Variants of a nanobody against a bacterial UPF0102 protein

The target was the bacterial UPF0102 protein SAMN06264868_10488.

Target sequence: MNNKTKIGKEKEDIAVEYLKNKGYQIIARNFKSRFGEIDIIAKDKNTIIIVEVRSKSYDSFGYPQETITKSKIEKIIKTTYQFLSKNDIYFEELRFDVIAILKDNILHIENAFEIR

Starting nanobody, numbered sequentially along the chain: EVQLVESGGGLVQPGGSLRLSCAASRFISRFAFLYWVRQAPGKGLEWVSEIDLVLRTTKYPDSVKGRFTISRDNAKNTLYLQMNSLRPEDTAVYYCAAGSFTGGSSGDLSAIDYRGQGTLVTVSS

Folding the sequences together gives this model.
């Protein structure tokens, strides 16, 4: 039978390779805090990129439906604060990206979180 | 350990301006929250400004909003406070501070993990 953990690991591995091919440095994977978890933390020059990896989904007309709940966004943000407090890393900018994957099809959404 | 050193305080007339600086011994980018707080003679600490690196926001209490501007230069490892239209009630020792995430309240002084020695600002004729 299908293994949900194995499928999730495969998507994360695909996302890591995609980010490496874009020239990003992978700083951490599966970073956990008491608030939540970040799938991938990457760096491109002086930009820290917090990456959420998801299954790509479509509506009944084939249009993409890539949403993340406000609760999940808050957990990722809180975990980001913890990452920064534990690491003495220089950066100028920080952003939140989503990588949505279905089989070999990748949709990379930069600045995917509406942060206000 | 983290060291924060304030400078730029002094005597200024009402309506004047000062720019305070805070040098850090470690990358200030590691602190998601950087603050200026002040302590007027005989009073407790008062939050004056906050900058949040993750959310890219700045916040001020009504008492200084529009007159004070917090900023940072990550490359120089320095936090700033530009103070304009100074008033006698702004007289205080000003501290830069750094803190951990506390769950969402602006001006939560219990969040401060590190504070400098302070720099005195006196606003007087």
């Amino acid at each position: 039978m299908n293994n949900k953990t194995k499928i999730g690991k495969e998507k994360e591995d695909i996302a890591v390779e995609y980010l490496k091919n874009k020239g990003y440095q992978i700083i951490a994977r599966n970073f956990k805090s008491r608030f939540g978890e970040i799938d991938i933390i990457a760096k491109d020059k002086n930009t820290i990129i917090i990456v959420e990896v998801r299954s790509k989904s479509y509506d009944s007309f084939g249009y993409p439906q890539e949403t993340i709940t406000k609760s999940k966004i808050e957990k990722i943000i809180k975990t980001t604060y913890q990452f920064l407090s534990k690491n003495d890393i220089y950066f100028e900018e920080l952003r939140f990206d989503v990588i949505a994957i279905l089989k070999d099809n990748i949709l990379h959404i930069e600045n995917a979180f509406e942060i206000r | 350990e983290v060291q924060l050193v304030e400078s730029g305080g002094g005597l200024v007339q009402p309506g004047g301006s000062l720019r305070l600086s805070c040098a850090a011994s470690r990358f200030i980018s590691r602190f998601a929250f950087l603050y200026w707080v002040r302590q007027a003679p005989g009073k407790g600490l008062e939050w004056v400004s906050e900058i949040d690196l993750v959310l890219r926001t700045t916040k001020y209490p009504d008492s200084v909003k529009g007159r004070f501007t917090i900023s940072r230069d990550n490359a120089k490892n320095t936090l700033y406070l530009q103070m304009n239209s100074l008033r006698p009630e702004d007289t205080a020792v000003y501290y830069c501070a750094a803190g951990s995430f506390t769950g969402g309240s602006s001006g939560d002084l219990s969040a401060i993990d590190y504070r400098g020695q302070g720099t005195l600002v006196t606003v007087s004729s």

All structures and outcomes described here were predicted by computer, and none was measured.

The first mutant was L55W, and its predicted affinity was far lower than that of the starting template. In the binder's CDR2, Leu55 had rested against target Ile77 and Ile115. With tryptophan, no reliable complex could be modelled, perhaps because the broad, rigid ring did not fit beside those isoleucines.

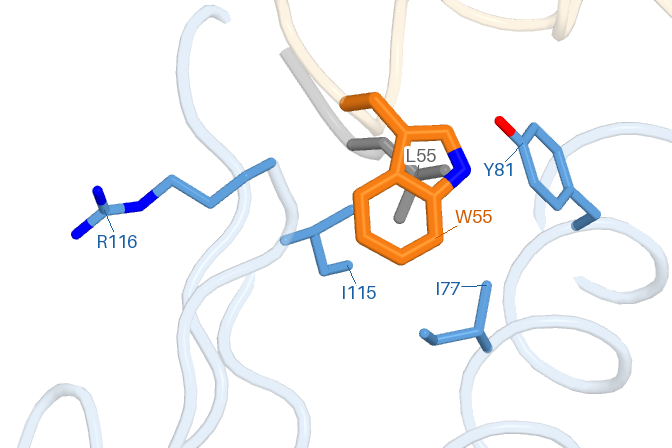
L55W, with the old side chain gray, the new one orange, and target Ile77, Tyr81, Ile115 and Arg116 blue. These views use one predicted model apiece and draw its polar contacts as dashes; the discussion ignores those that don't recur across predictions.

With F27L/R30Y, in CDR1, predicted affinity decreased sharply. Binder Phe27 had lain against target Asp88 and Tyr90, while Arg30 had touched Asp88 and hydrogen-bonded to the backbone of target Ser85. The mutant could not be placed with confidence. Losing a positive charge near an aspartate may have hurt, but the effects of the two swaps could not be separated.

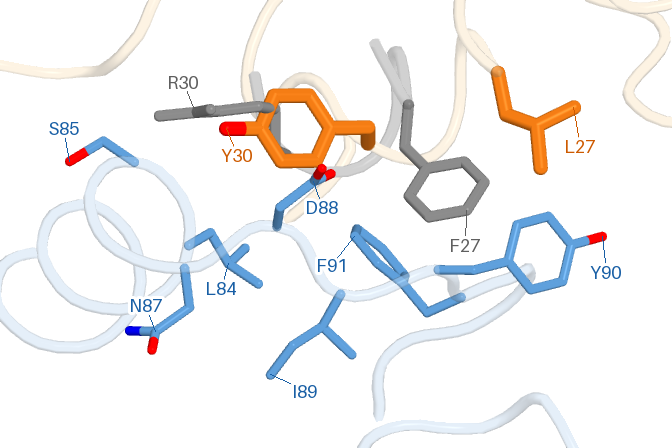
F27L/R30Y beside target Ser85, Asp88 and Tyr90.

L55R was computed to be favorable. Arginine kept leucine's contacts with target Ile77 and Ile115, and added a salt bridge to Glu74 and a hydrogen bond to Tyr81. Its flexible stem apparently served the hydrophobic patch while its charged tip reached polar partners. This mutant became the template.

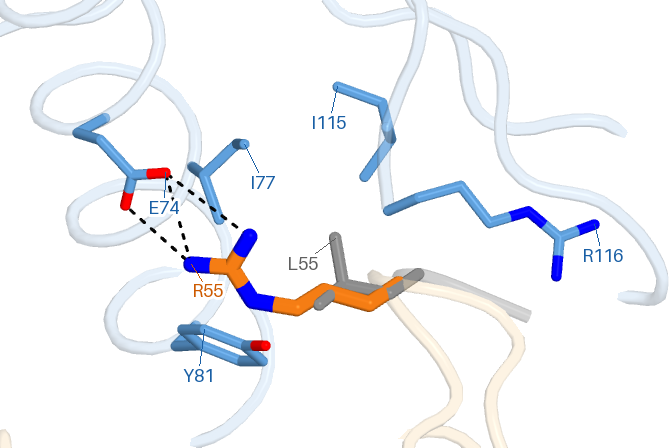
L55R among target Glu74, Ile77, Tyr81 and Ile115.

With S29G, predicted affinity increased. Binder Ser29 had hydrogen-bonded to the backbone of target Ile89 and leaned on Phe91, whereas glycine only grazed Leu84 and Phe91. Nearby, binder Arg30 gained a salt bridge to target Asp88 and contact with Ser85, and binder Phe27 traded Asp88 for Phe91, although some other packing was lost. Glycine may have let CDR1 settle more comfortably, and it was carried forward.

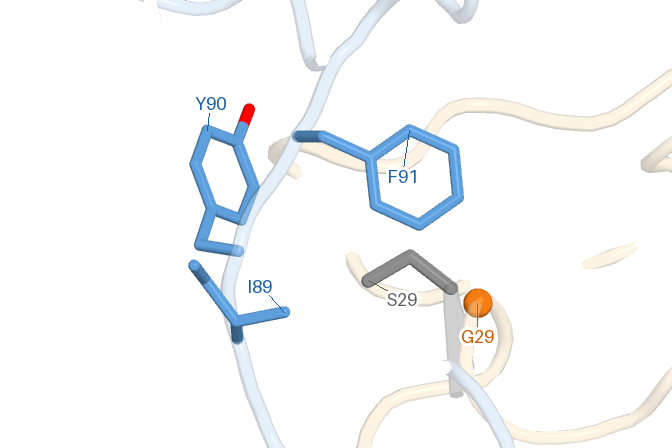
S29G next to target Ile89, Tyr90 and Phe91.

The double mutant V54M/F101M had lower predicted affinity and was set aside. Met54 kept valine's contacts with target Thr80, Tyr81 and Leu94 and also reached Phe96. In CDR3, Met101 still met target Phe35, Lys78 and Tyr81, but a backbone hydrogen bond to Gln82 gave way to simple packing. Binder Arg30, Asp52 and Arg55 lost some packing, though Arg56 gained a salt bridge to target Glu93. Either methionine could have disturbed the fit.

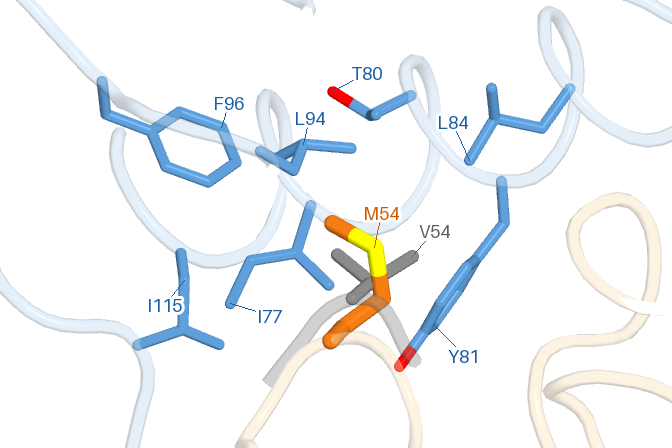
V54M with target Thr80, Tyr81, Leu94 and Phe96.

L53K was computed to be unfavorable. The template's Leu53 only brushed target Leu94; lysine lay against Phe91, while binder Arg30 lost its packing with target Ser85. Placing a charge in these nonpolar surroundings may have cost more than the new contact returned.

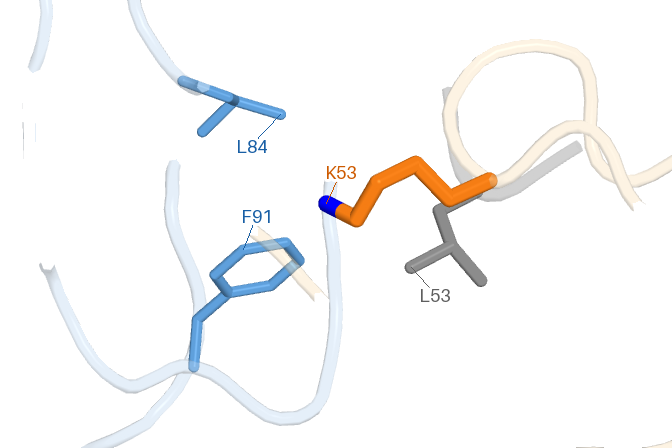
L53K near target Leu84 and Phe91.

F101Y left predicted affinity essentially unchanged. Like phenylalanine, tyrosine sat against target Phe35, Lys78 and Tyr81 and made a backbone hydrogen bond to Gln82. The added hydroxyl seemed to find no partner, and the template stayed as it was.

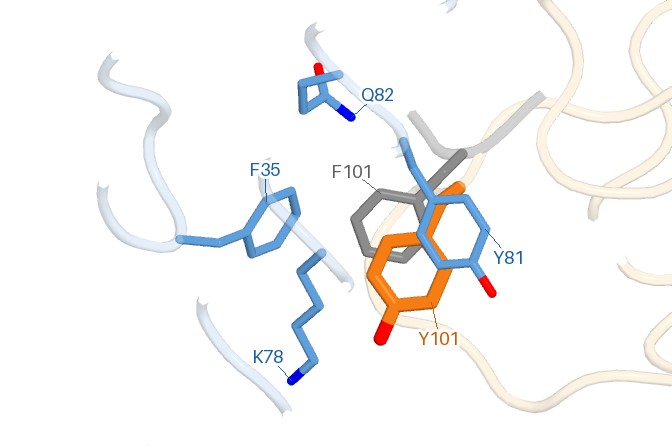
F101Y beside target Phe35, Lys78, Tyr81 and Gln82.

For F27W, predicted affinity was about the same as the template's. Tryptophan retained contact with target Ile89, Tyr90 and Phe91, reached Asp88 and hydrogen-bonded to the Ile89 backbone. Why these additions brought no benefit was unclear, and the swap was not kept.

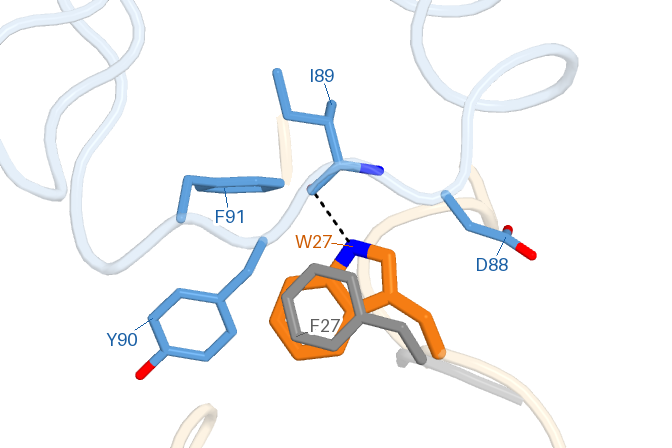
F27W along target Asp88, Ile89, Tyr90 and Phe91.

R56G gave higher predicted affinity. Binder Arg56 had hydrogen-bonded to the backbone of target Leu94, and glycine made no lasting contact. Its neighbor Arg55, however, gained a hydrogen bond to the backbone of target Ile115, giving up its packing there and its bond to Tyr81, while binder Thr57 came against target Arg116. Greater freedom in CDR2, or less positive charge near Arg116, may have helped. Gly56 joined the template.

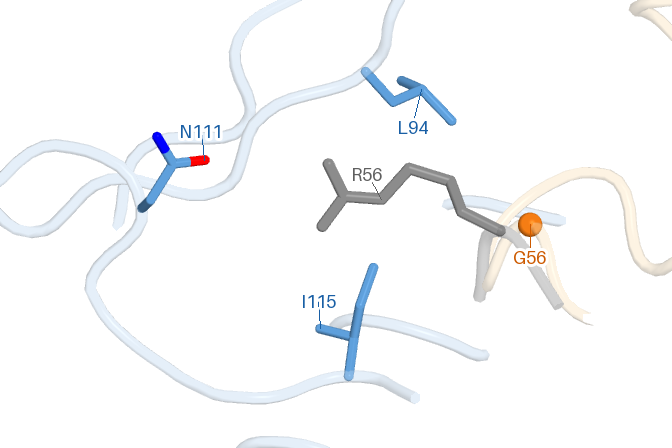
R56G with target Leu94, Asn111 and Ile115.

With R55L, predicted affinity decreased greatly. The swap removed an arginine that had paired with target Glu74, covered Ile77 and bonded to the Ile115 backbone, and no dependable binding arrangement emerged. Since leucine had supported a modelled complex at the start, the template may have grown more reliant on Arg55, which was retained.

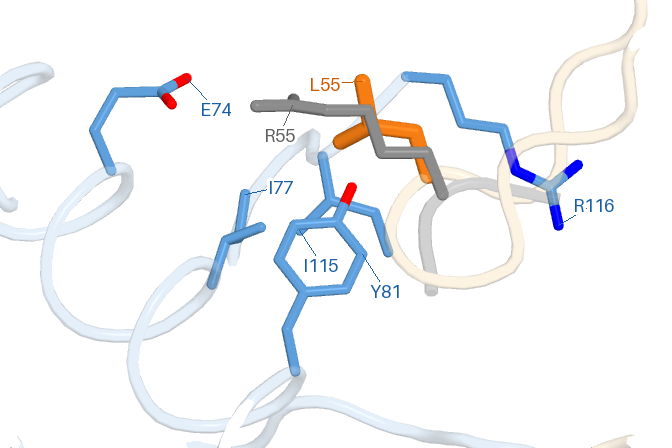
R55L laid onto the template's pose, near target Glu74, Ile77 and Ile115.

I28P/F101Y was computed to be favorable, and both swaps entered the template. Ile28 had made no stable contact and Pro28 only skimmed target Asp88, but binder Gly29 and Arg30 gained backbone hydrogen bonds to that aspartate. Binder Arg26 met target Tyr90, while Phe27 lost its packing on Ile89, Tyr90 and Phe91. Binder Tyr101 kept target Tyr81 but lost Phe35 and Lys78. Proline may have reshaped CDR1, since F101Y alone had been neutral, but that was on an earlier template, so the gain could be assigned only to the pair.

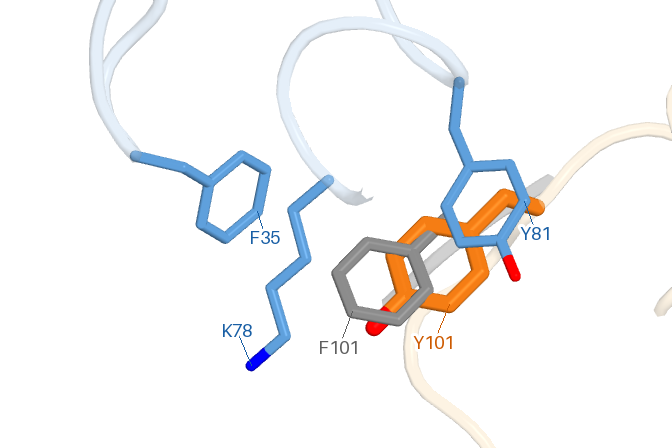
F101Y with target Phe35, Lys78 and Tyr81.

L53Q made no appreciable difference to predicted affinity and was not adopted. Glutamine rested on target Phe91 as leucine had, although binder Arg72, in the framework, lost its hydrogen bond to the backbone of target Glu92. A neutral polar side chain of this length appeared to be tolerated.

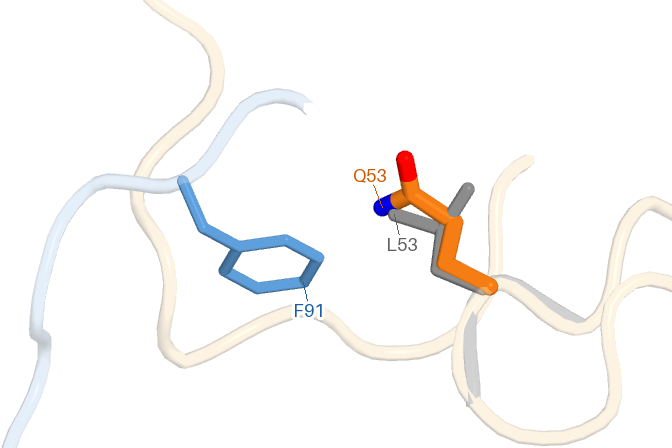
L53Q beside target Phe91.

Predicted affinity was much lower for F27Y/V54F. In the template, Phe27 scarcely reached target Tyr90, whereas Val54 was nestled among target Thr80, Tyr81, Leu94 and Phe96. The mutant gave no trustworthy complex. Crowding by a ring at position 54 was a plausible cause, though neither swap was tried alone.

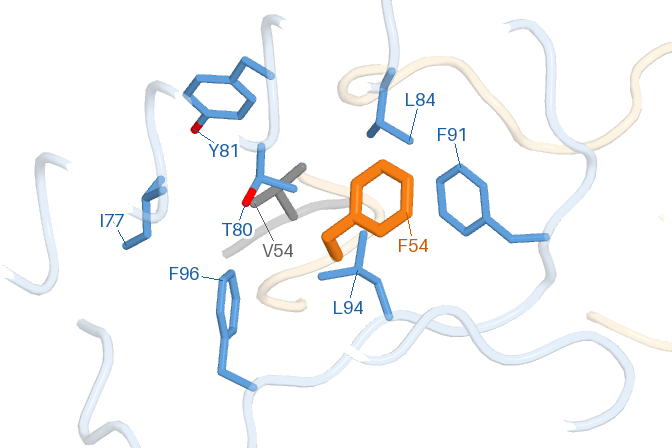
V54F laid onto the template's pose, among target Thr80, Tyr81, Leu94 and Phe96.

V54Y/S100N was computed to be strongly unfavorable. Binder Ser100 had no persistent contact with the target, while Val54 occupied the same largely hydrophobic site, and the mutant's placement was too uncertain to interpret. This again suggested too little room for an aromatic ring, without excluding an effect of Asn100.

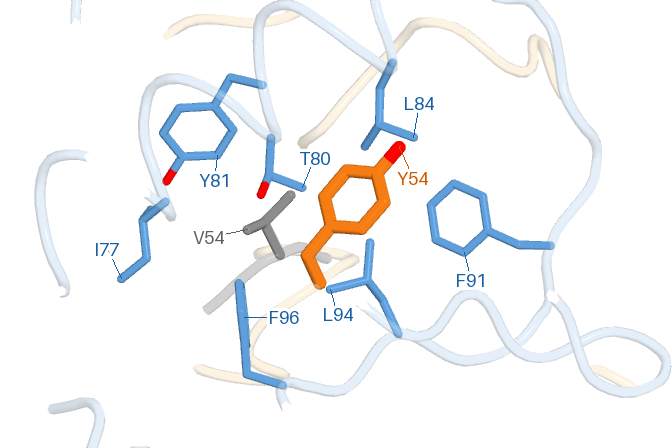
V54Y overlaid on the template's pose, with target Thr80, Tyr81, Leu94 and Phe96.

With L53N, predicted affinity decreased. Asparagine still touched target Phe91, and binder Arg72 lost its bond to the backbone of target Glu92. Glutamine had done the same without penalty, so the contacts did not explain the difference. The shorter asparagine may have offered the ring less nonpolar surface.

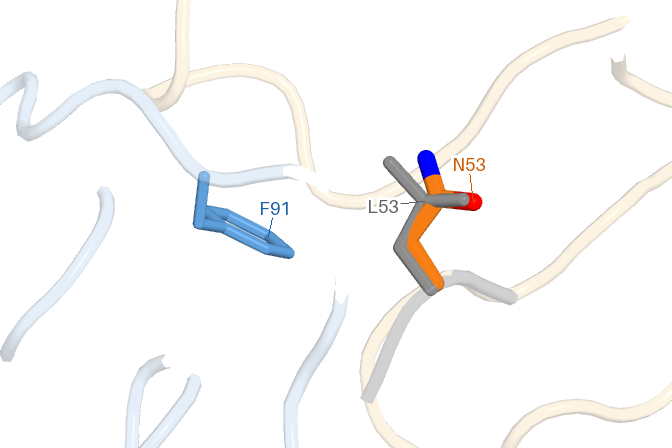
L53N beside target Phe91.

The best design overall carried I28P/S29G/L55R/R56G/F101Y. Its predicted affinity was far higher than the starting nanobody's, and its interface was modelled with confidence.

Final sequence: EVQLVESGGGLVQPGGSLRLSCAASRFPGRFAFLYWVRQAPGKGLEWVSEIDLVRGTTKYPDSVKGRFTISRDNAKNTLYLQMNSLRPEDTAVYYCAAGSYTGGSSGDLSAIDYRGQGTLVTVSS

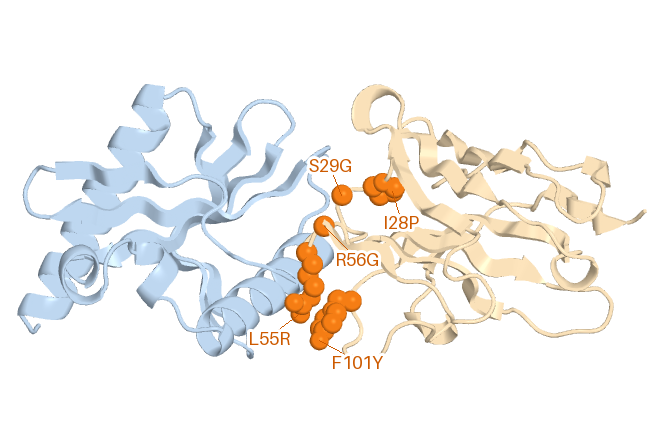
The whole final complex, with the target pale blue, the binder pale orange and the side chains that differ from the start as orange spheres.

Taken together, the predictions favored arginine at binder position 55, spanning target Ile77 and Ile115 and pairing with Glu74. They favored compact valine at 54, against target Thr80, Tyr81, Leu94 and Phe96, and leucine or glutamine at 53, against Phe91. Binder Ala32, Phe33, Asp52 and an aromatic residue at 101 gathered around target Tyr81. In CDR1, the preferred arrangement had Gly29 and Arg30 holding target Asp88, with Pro28 alongside, while framework Arg72, Asn74 and Asn77 hydrogen-bonded to target Glu92, Glu93 and Tyr90. Glycine was preferred at 29 and 56, possibly because it helped neighboring residues engage. The predictions argued against tryptophan or leucine at 55 and lysine or asparagine at 53 and, on the evidence of double mutants only, against enlarging Val54 or replacing Arg30.